# Variants of a minibinder against secretion activator protein

The target was secretion activator protein from Pseudomonadota.

Target sequence: MKYPQAYLIAFERVIGHEGKYQNLYDDRGNWTTGTVGQGECKGTKFGISAMSYPHLNIEQLSIEQAKEVYYHDFWLKLGGDNLHKALMYQLFDASIHHGCWRAMRFLQRAVGTKDDGYYGKKTEAAVKAADHNDVLLKFLADRLDYMNDTKAWRKFSRGWSQRIAENLRLAATDN

Starting binder sequence: SYLEPFKNPKFKELFLNKFKKAGGYDSHEAQELLKKIQTPEGEEYLDDFLKDDDQDVLIDEFMDQYKAAREELEQ

Every structure and binding outcome here was computed, and nothing was measured.

## Round 1: G to L at position 24

With L in place of G at position 24, the binder was predicted to bind better. Binder G24, in a loop, had made no steady contact, whereas L24 rested against target S52 and P54. The nonpolar side chain probably covered surface that glycine could not reach. This variant became the working design.

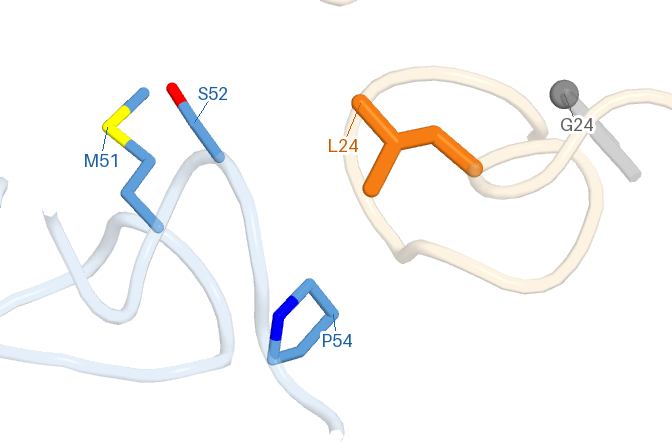
G to L at position 24 beside target M51, S52 and P54, with the old side chain gray, the new one orange and target residues blue. Each close-up shows one of several predicted models, with close polar atoms joined by dashes; the description keeps to bonds found in a majority of the models.

## Round 2: E to I at position 29

The E to I variant at position 29 was predicted to be far less able to bind. Binder E29, in helix 3, had only grazed target R28, T33 and T35, yet with I29 the complex could not be placed reliably. Losing a negative charge near R28 may have mattered, though such light contacts hardly explained so large an effect. E29 stayed.

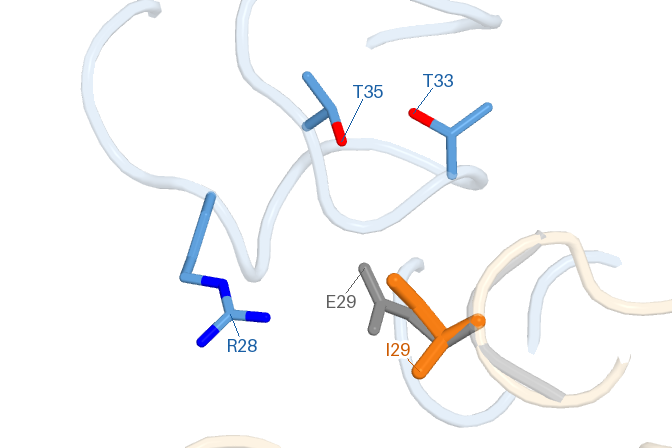
E to I at position 29, with the variant laid onto the earlier pose, near target R28, T33 and T35.

## Round 3: K to F at position 67

Logged K to F at position 67. Predicted affinity: greatly improved. In helix 5, binder K67 had leaned on target Y118, while F67 also reached W101 and G117. An aromatic ring plausibly suited this aromatic patch better than a flexible, charged chain.

The pose shifted too. Binder Y2 gained a hydrogen bond to the target D116 backbone, and binder D52 a salt bridge to target K151. Binder L24 moved from target S52 and P54 to M51, and binder K51 lost its backbone hydrogen bond to target Y146. F67 joined the working design.

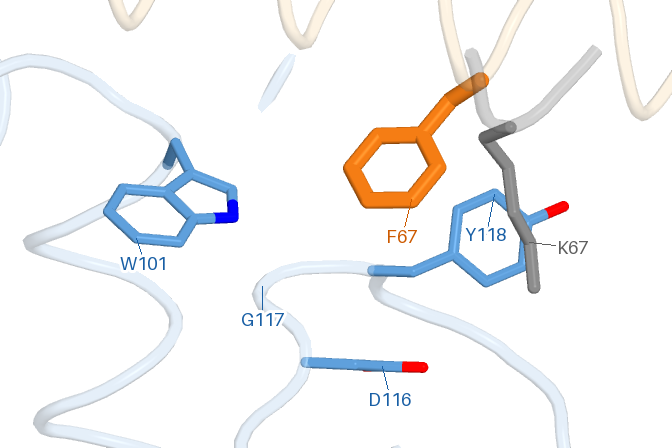
K to F at position 67 beside target W101, D116, G117 and Y118.

## Round 4: D to L at position 52 and D to T at position 53

The entry for D to L at position 52 with D to T at position 53 listed the computed effect on binding as strongly unfavorable. In this binder loop, D52 had paired with target K151, and D53 had lain against target T150 and K151, hydrogen bonding to the latter's backbone. In a shifted pose, L52 merely brushed K151, and T53 brushed target R28. New contacts, including a salt bridge from binder D47 to target R102, apparently could not replace the loop's polar interactions. Neither change was kept.

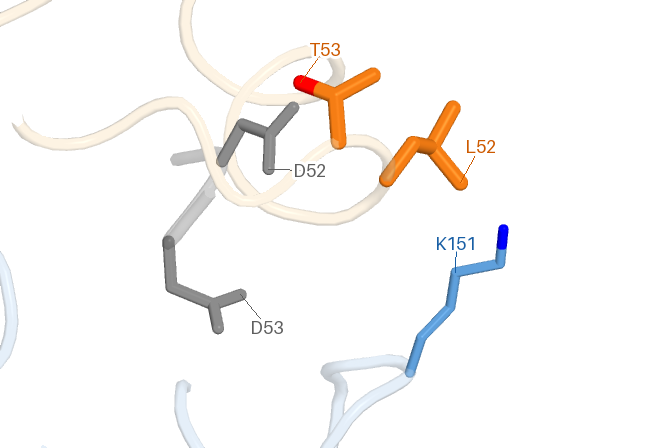
D to L at position 52 and D to T at position 53 near target K151, with the old binder laid onto the new pose.

## Round 5: D to P at position 52 and E to M at position 71

D to P at position 52 plus E to M at position 71, modelled against the target: strongly unfavorable. Binder P52 met target Y146 but gave up the salt bridge to K151, and neighboring binder D53 lost its T150 contact and K151 hydrogen bond. In helix 5, binder M71 still touched target Y118, without the hydrogen bond E71 had made. Either site could have caused the decline, and both changes were dropped.

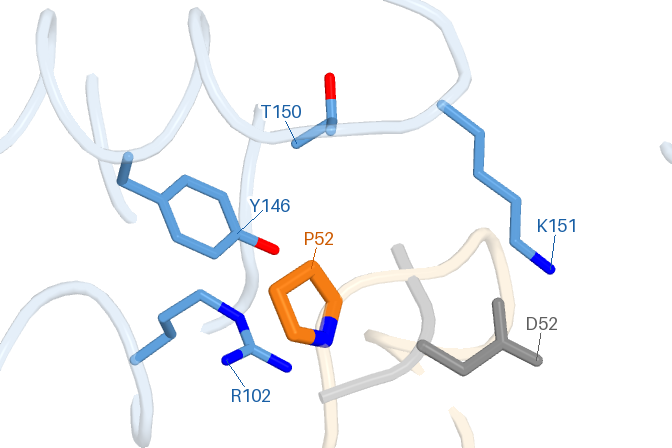
D to P at position 52 beside target R102, Y146, T150 and K151.

## Round 6: D to Y at position 53 and F to R at position 67

With D to Y at position 53 and F to R at position 67 applied, binding was expected to fall sharply. No dependable pose emerged. Binder D53 had sat against target T150 and K151, and binder F67 against target W101, G117 and Y118. A bulky ring might have crowded the loop, or a charge might have suited the aromatic patch poorly, but the effects could not be separated. The working design stood.

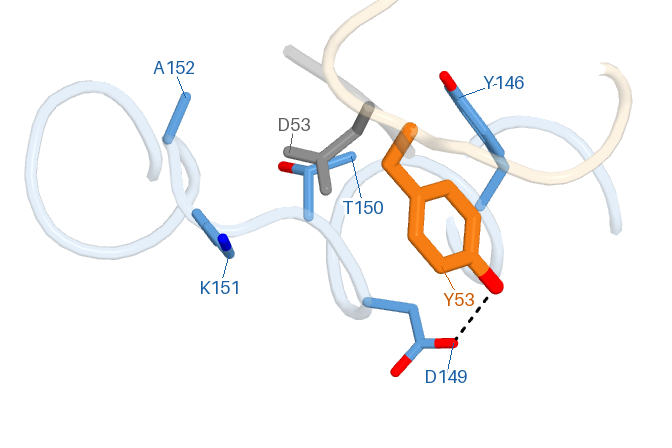
D to Y at position 53 near target Y146, T150, K151 and A152.

## Round 7: G to P at position 23 and H to P at position 28

With G to P at position 23 and H to P at position 28 made together, the binder was predicted to bind better. Binder G23 had only skimmed target P54, whereas P23 settled against it, perhaps also stiffening the loop. In helix 3, binder P28 lightly touched target T35, where H28 had made no steady contact. Binder Y2 also gained packing against target D116. Both prolines were carried forward.

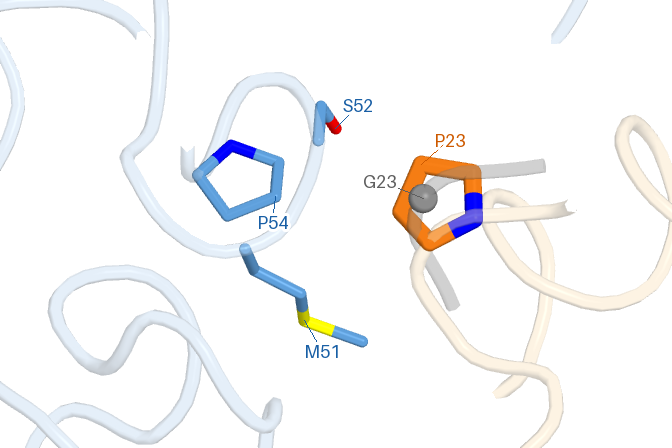
G to P at position 23 beside target M51, S52 and P54.

## Round 8: I to G at position 59

The I to G change at position 59 was predicted to leave the binder far less able to bind. Binder I59, in helix 5, had pressed against target W101, and the variant had no trustworthy pose. Glycine removed that nonpolar side chain and may also have loosened the helix. I59 was retained.

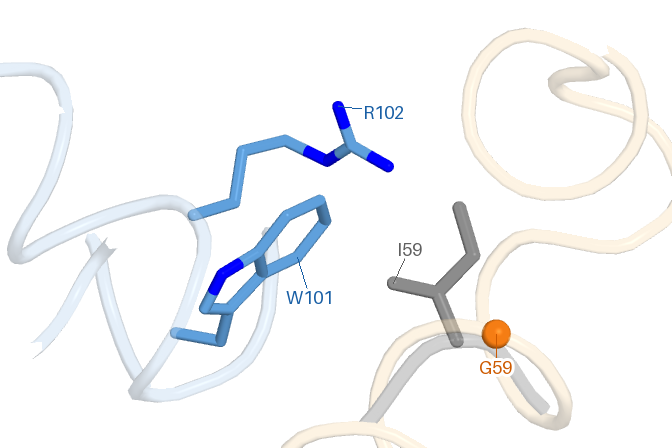
I to G at position 59 beside target W101 and R102.

## Round 9: P to V at position 23 and L to E at position 24

Logged P to V at position 23 and L to E at position 24. Predicted affinity: worsened. Binder P23 and L24 had covered target P54 and M51, and neither replacement held a steady contact. Binder Y25 picked up target H55, while binder Y2 lost its hydrogen bond to target W101. Uncovering the nonpolar patch was a likely cause, and the pair was discarded.

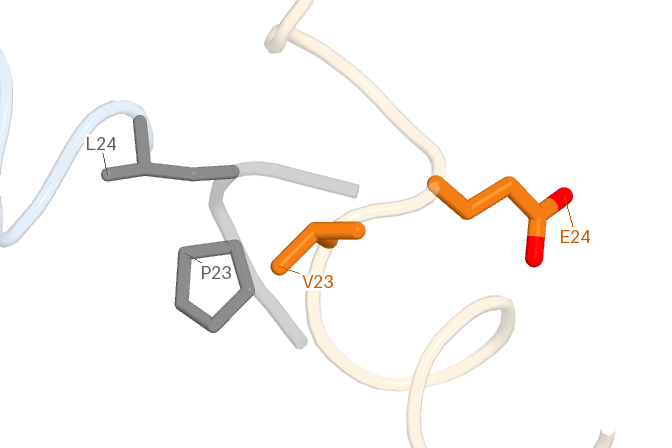
P to V at position 23 and L to E at position 24, with the old binder laid onto the new pose and no target residue close enough to draw.

## Round 10: D to S at position 56

The entry for D to S at position 56 listed essentially no effect on predicted binding. Binder D56, in helix 5, had contacted target H98 and formed a salt bridge with R102. S56 made only glancing contact with target H97, H98, G99 and R102. The salt bridge seemed dispensable, perhaps because its attraction barely repaid the cost of shedding water. The working design kept D56.

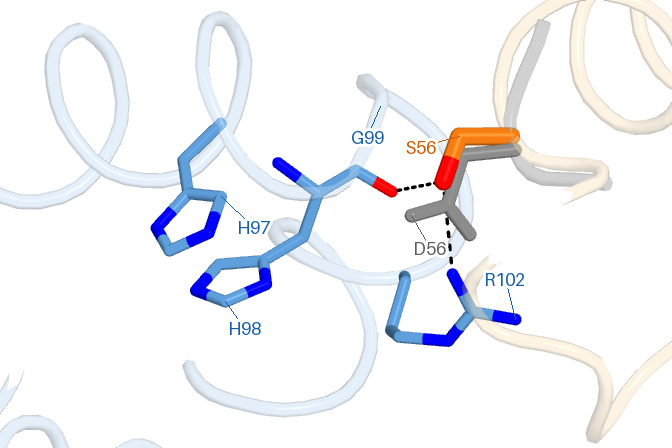
D to S at position 56 beside target H97, H98, G99 and R102.

## Round 11: L to D at position 50 and D to R at position 56

L to D at position 50 plus D to R at position 56, modelled against the target: strongly unfavorable. In helix 4, binder L50 had lain against target W101, with a backbone hydrogen bond to R102. D50 still touched W101 and gained a salt bridge to R102 and a hydrogen bond to target Y146. Binder R56 hydrogen bonded to the target backbone at H97 and H98 but put a positive charge beside R102, the former partner of D56.

The pose shifted, costing binder Y2 its hydrogen bonds and binder L24 its contact with target M51. Repulsion, or a charge against the W101 ring, may have outweighed the new bonds. Neither change was adopted.

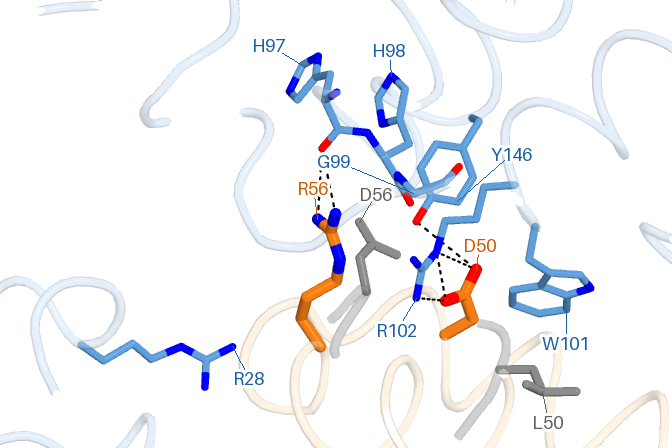
L to D at position 50 and D to R at position 56 near target H97, H98, W101, R102 and Y146.

## Round 12: D to K at position 60

With D to K applied at position 60, binding was expected to drop steeply. Binder D60, in helix 5, had nestled against target G99 and C100 and hydrogen bonded to the backbone of C100 and W101. K60 touched target F74 and G99, lost those bonds and came close to the positive target K77. Binder E71 also left target Y118. The site appeared to need a short, negative hydrogen bond acceptor, and D60 stayed.

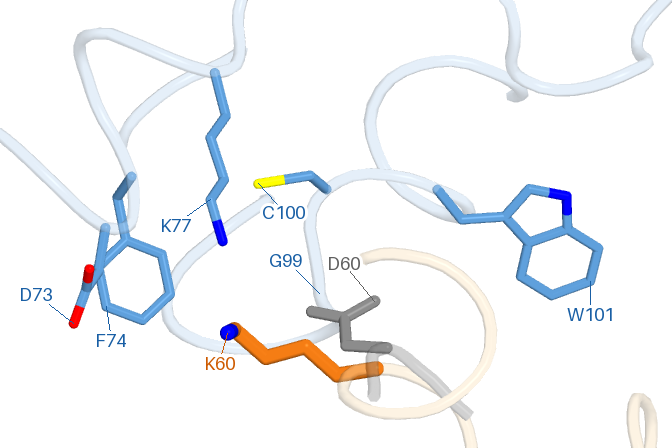
D to K at position 60 beside target F74, K77, G99, C100 and W101.

## Round 13: Y to R at position 2 and R to M at position 70

With Y to R at position 2 and R to M at position 70 made, the binder was predicted to bind about equally well. Binder Y2, in a loop, had packed and hydrogen bonded with target W101 and D116, whereas R2 sat near the like charge of target R105. In helix 5, binder R70 had grazed target D116 and Y118, and M70 made no lasting contact. The contacts did not explain this tolerance. The working design was unchanged.

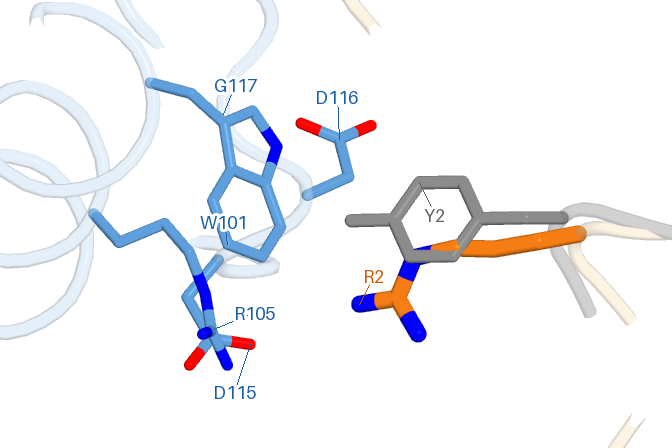
Y to R at position 2 near target W101, R105 and D116.

## Round 14: P to H at position 28

The P to H variant at position 28 was predicted to be about as able to bind as the working design. Restoring binder H28 removed only a faint contact with target T35, suggesting that binder P23 had supplied most of the gain in round 7. P28 remained.

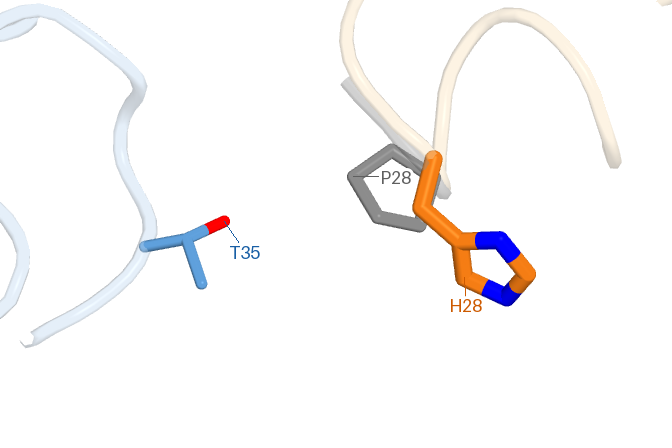
P to H at position 28 near target T35.

## Round 15: Y to L at position 2

Logged Y to L at position 2. Predicted affinity: roughly maintained. Binder L2 held none of the contacts Y2 had made with target W101 and D116. As in round 13, these seemed to add little, possibly because the chain end was mobile. Y2 was left in place.

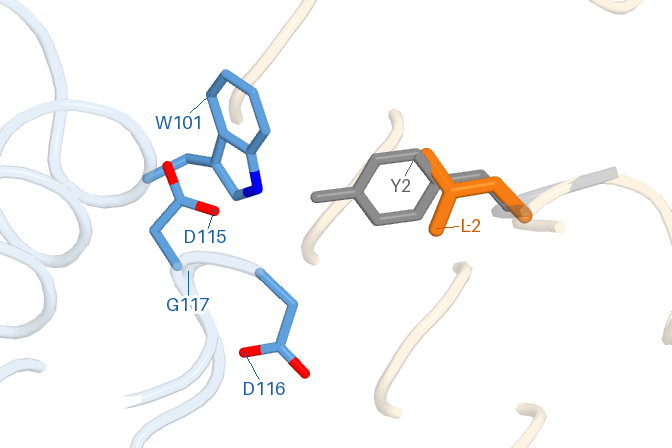
Y to L at position 2 near target W101, D115, D116 and G117.

## Round 16: D to M at position 60 and F to E at position 67

The entry for D to M at position 60 with F to E at position 67 listed the computed effect on binding as strongly unfavorable. Binder M60 touched target F74 and G99 but lacked the hydrogen bonds of D60 to the C100 and W101 backbone. Binder E67 kept target Y118 but lost W101 and G117. Rounds 3 and 12 suggested that both losses could have contributed. Neither change was kept.

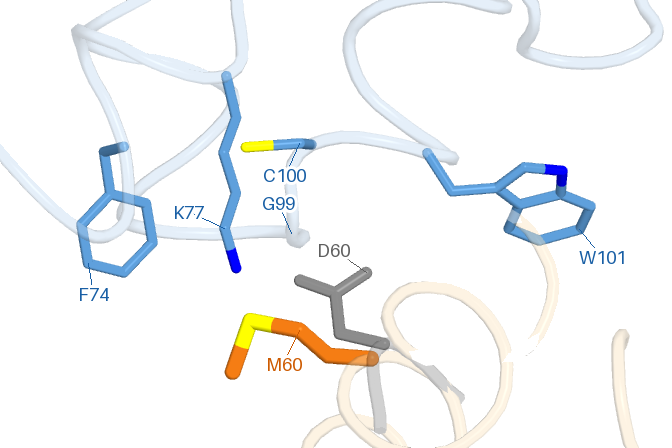
D to M at position 60 beside target F74, K77, G99, C100 and W101.

## The final design and what the predictions favored

The best design was the working design from round 7, predicted to bind far better than the start, with a confidently modelled interface. It carried G to P at position 23, G to L at position 24, H to P at position 28 and K to F at position 67.

Final binder sequence: SYLEPFKNPKFKELFLNKFKKAPLYDSPEAQELLKKIQTPEGEEYLDDFLKDDDQDVLIDEFMDQYFAAREELEQ

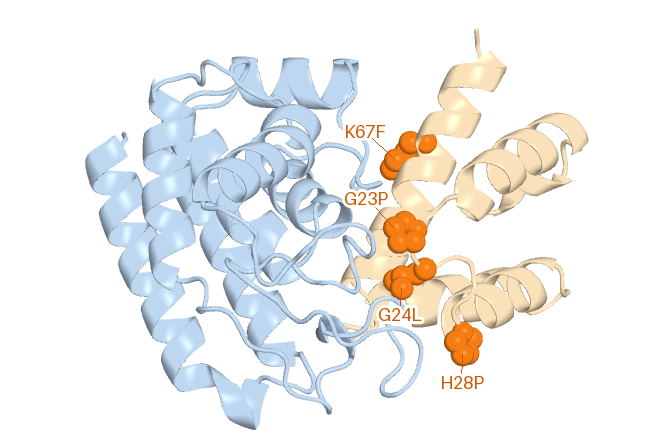
The whole final complex, with the target pale blue, the binder pale orange and side chains differing from the start as orange spheres.

The predictions favored an interface built around target W101, largely from binder helix 5. They preferred an aromatic ring at position 67 against target W101, G117 and Y118, a nonpolar side chain at 59, and a short acid at 60 to meet the target backbone. Binder L50 and M63 also lined W101, and binder D64 paired with target K77, though none was tested alone. At a second patch, nonpolar binder P23 and L24 were favored against target P54 and M51.

Acids were preferred at binder position 29, which paired with target R28 in the final model, and apparently at 52 and 53 near target K151 and T150, although these two were changed only in combinations. Binder positions 2, 28 and 70 tolerated the replacements tried, and 56 accepted serine. The predictions argued against isoleucine at 29, glycine at 59 and a positive charge at 60 beside target K77. Less directly, they disfavored charges on the nonpolar patches and a positive side chain facing target R102.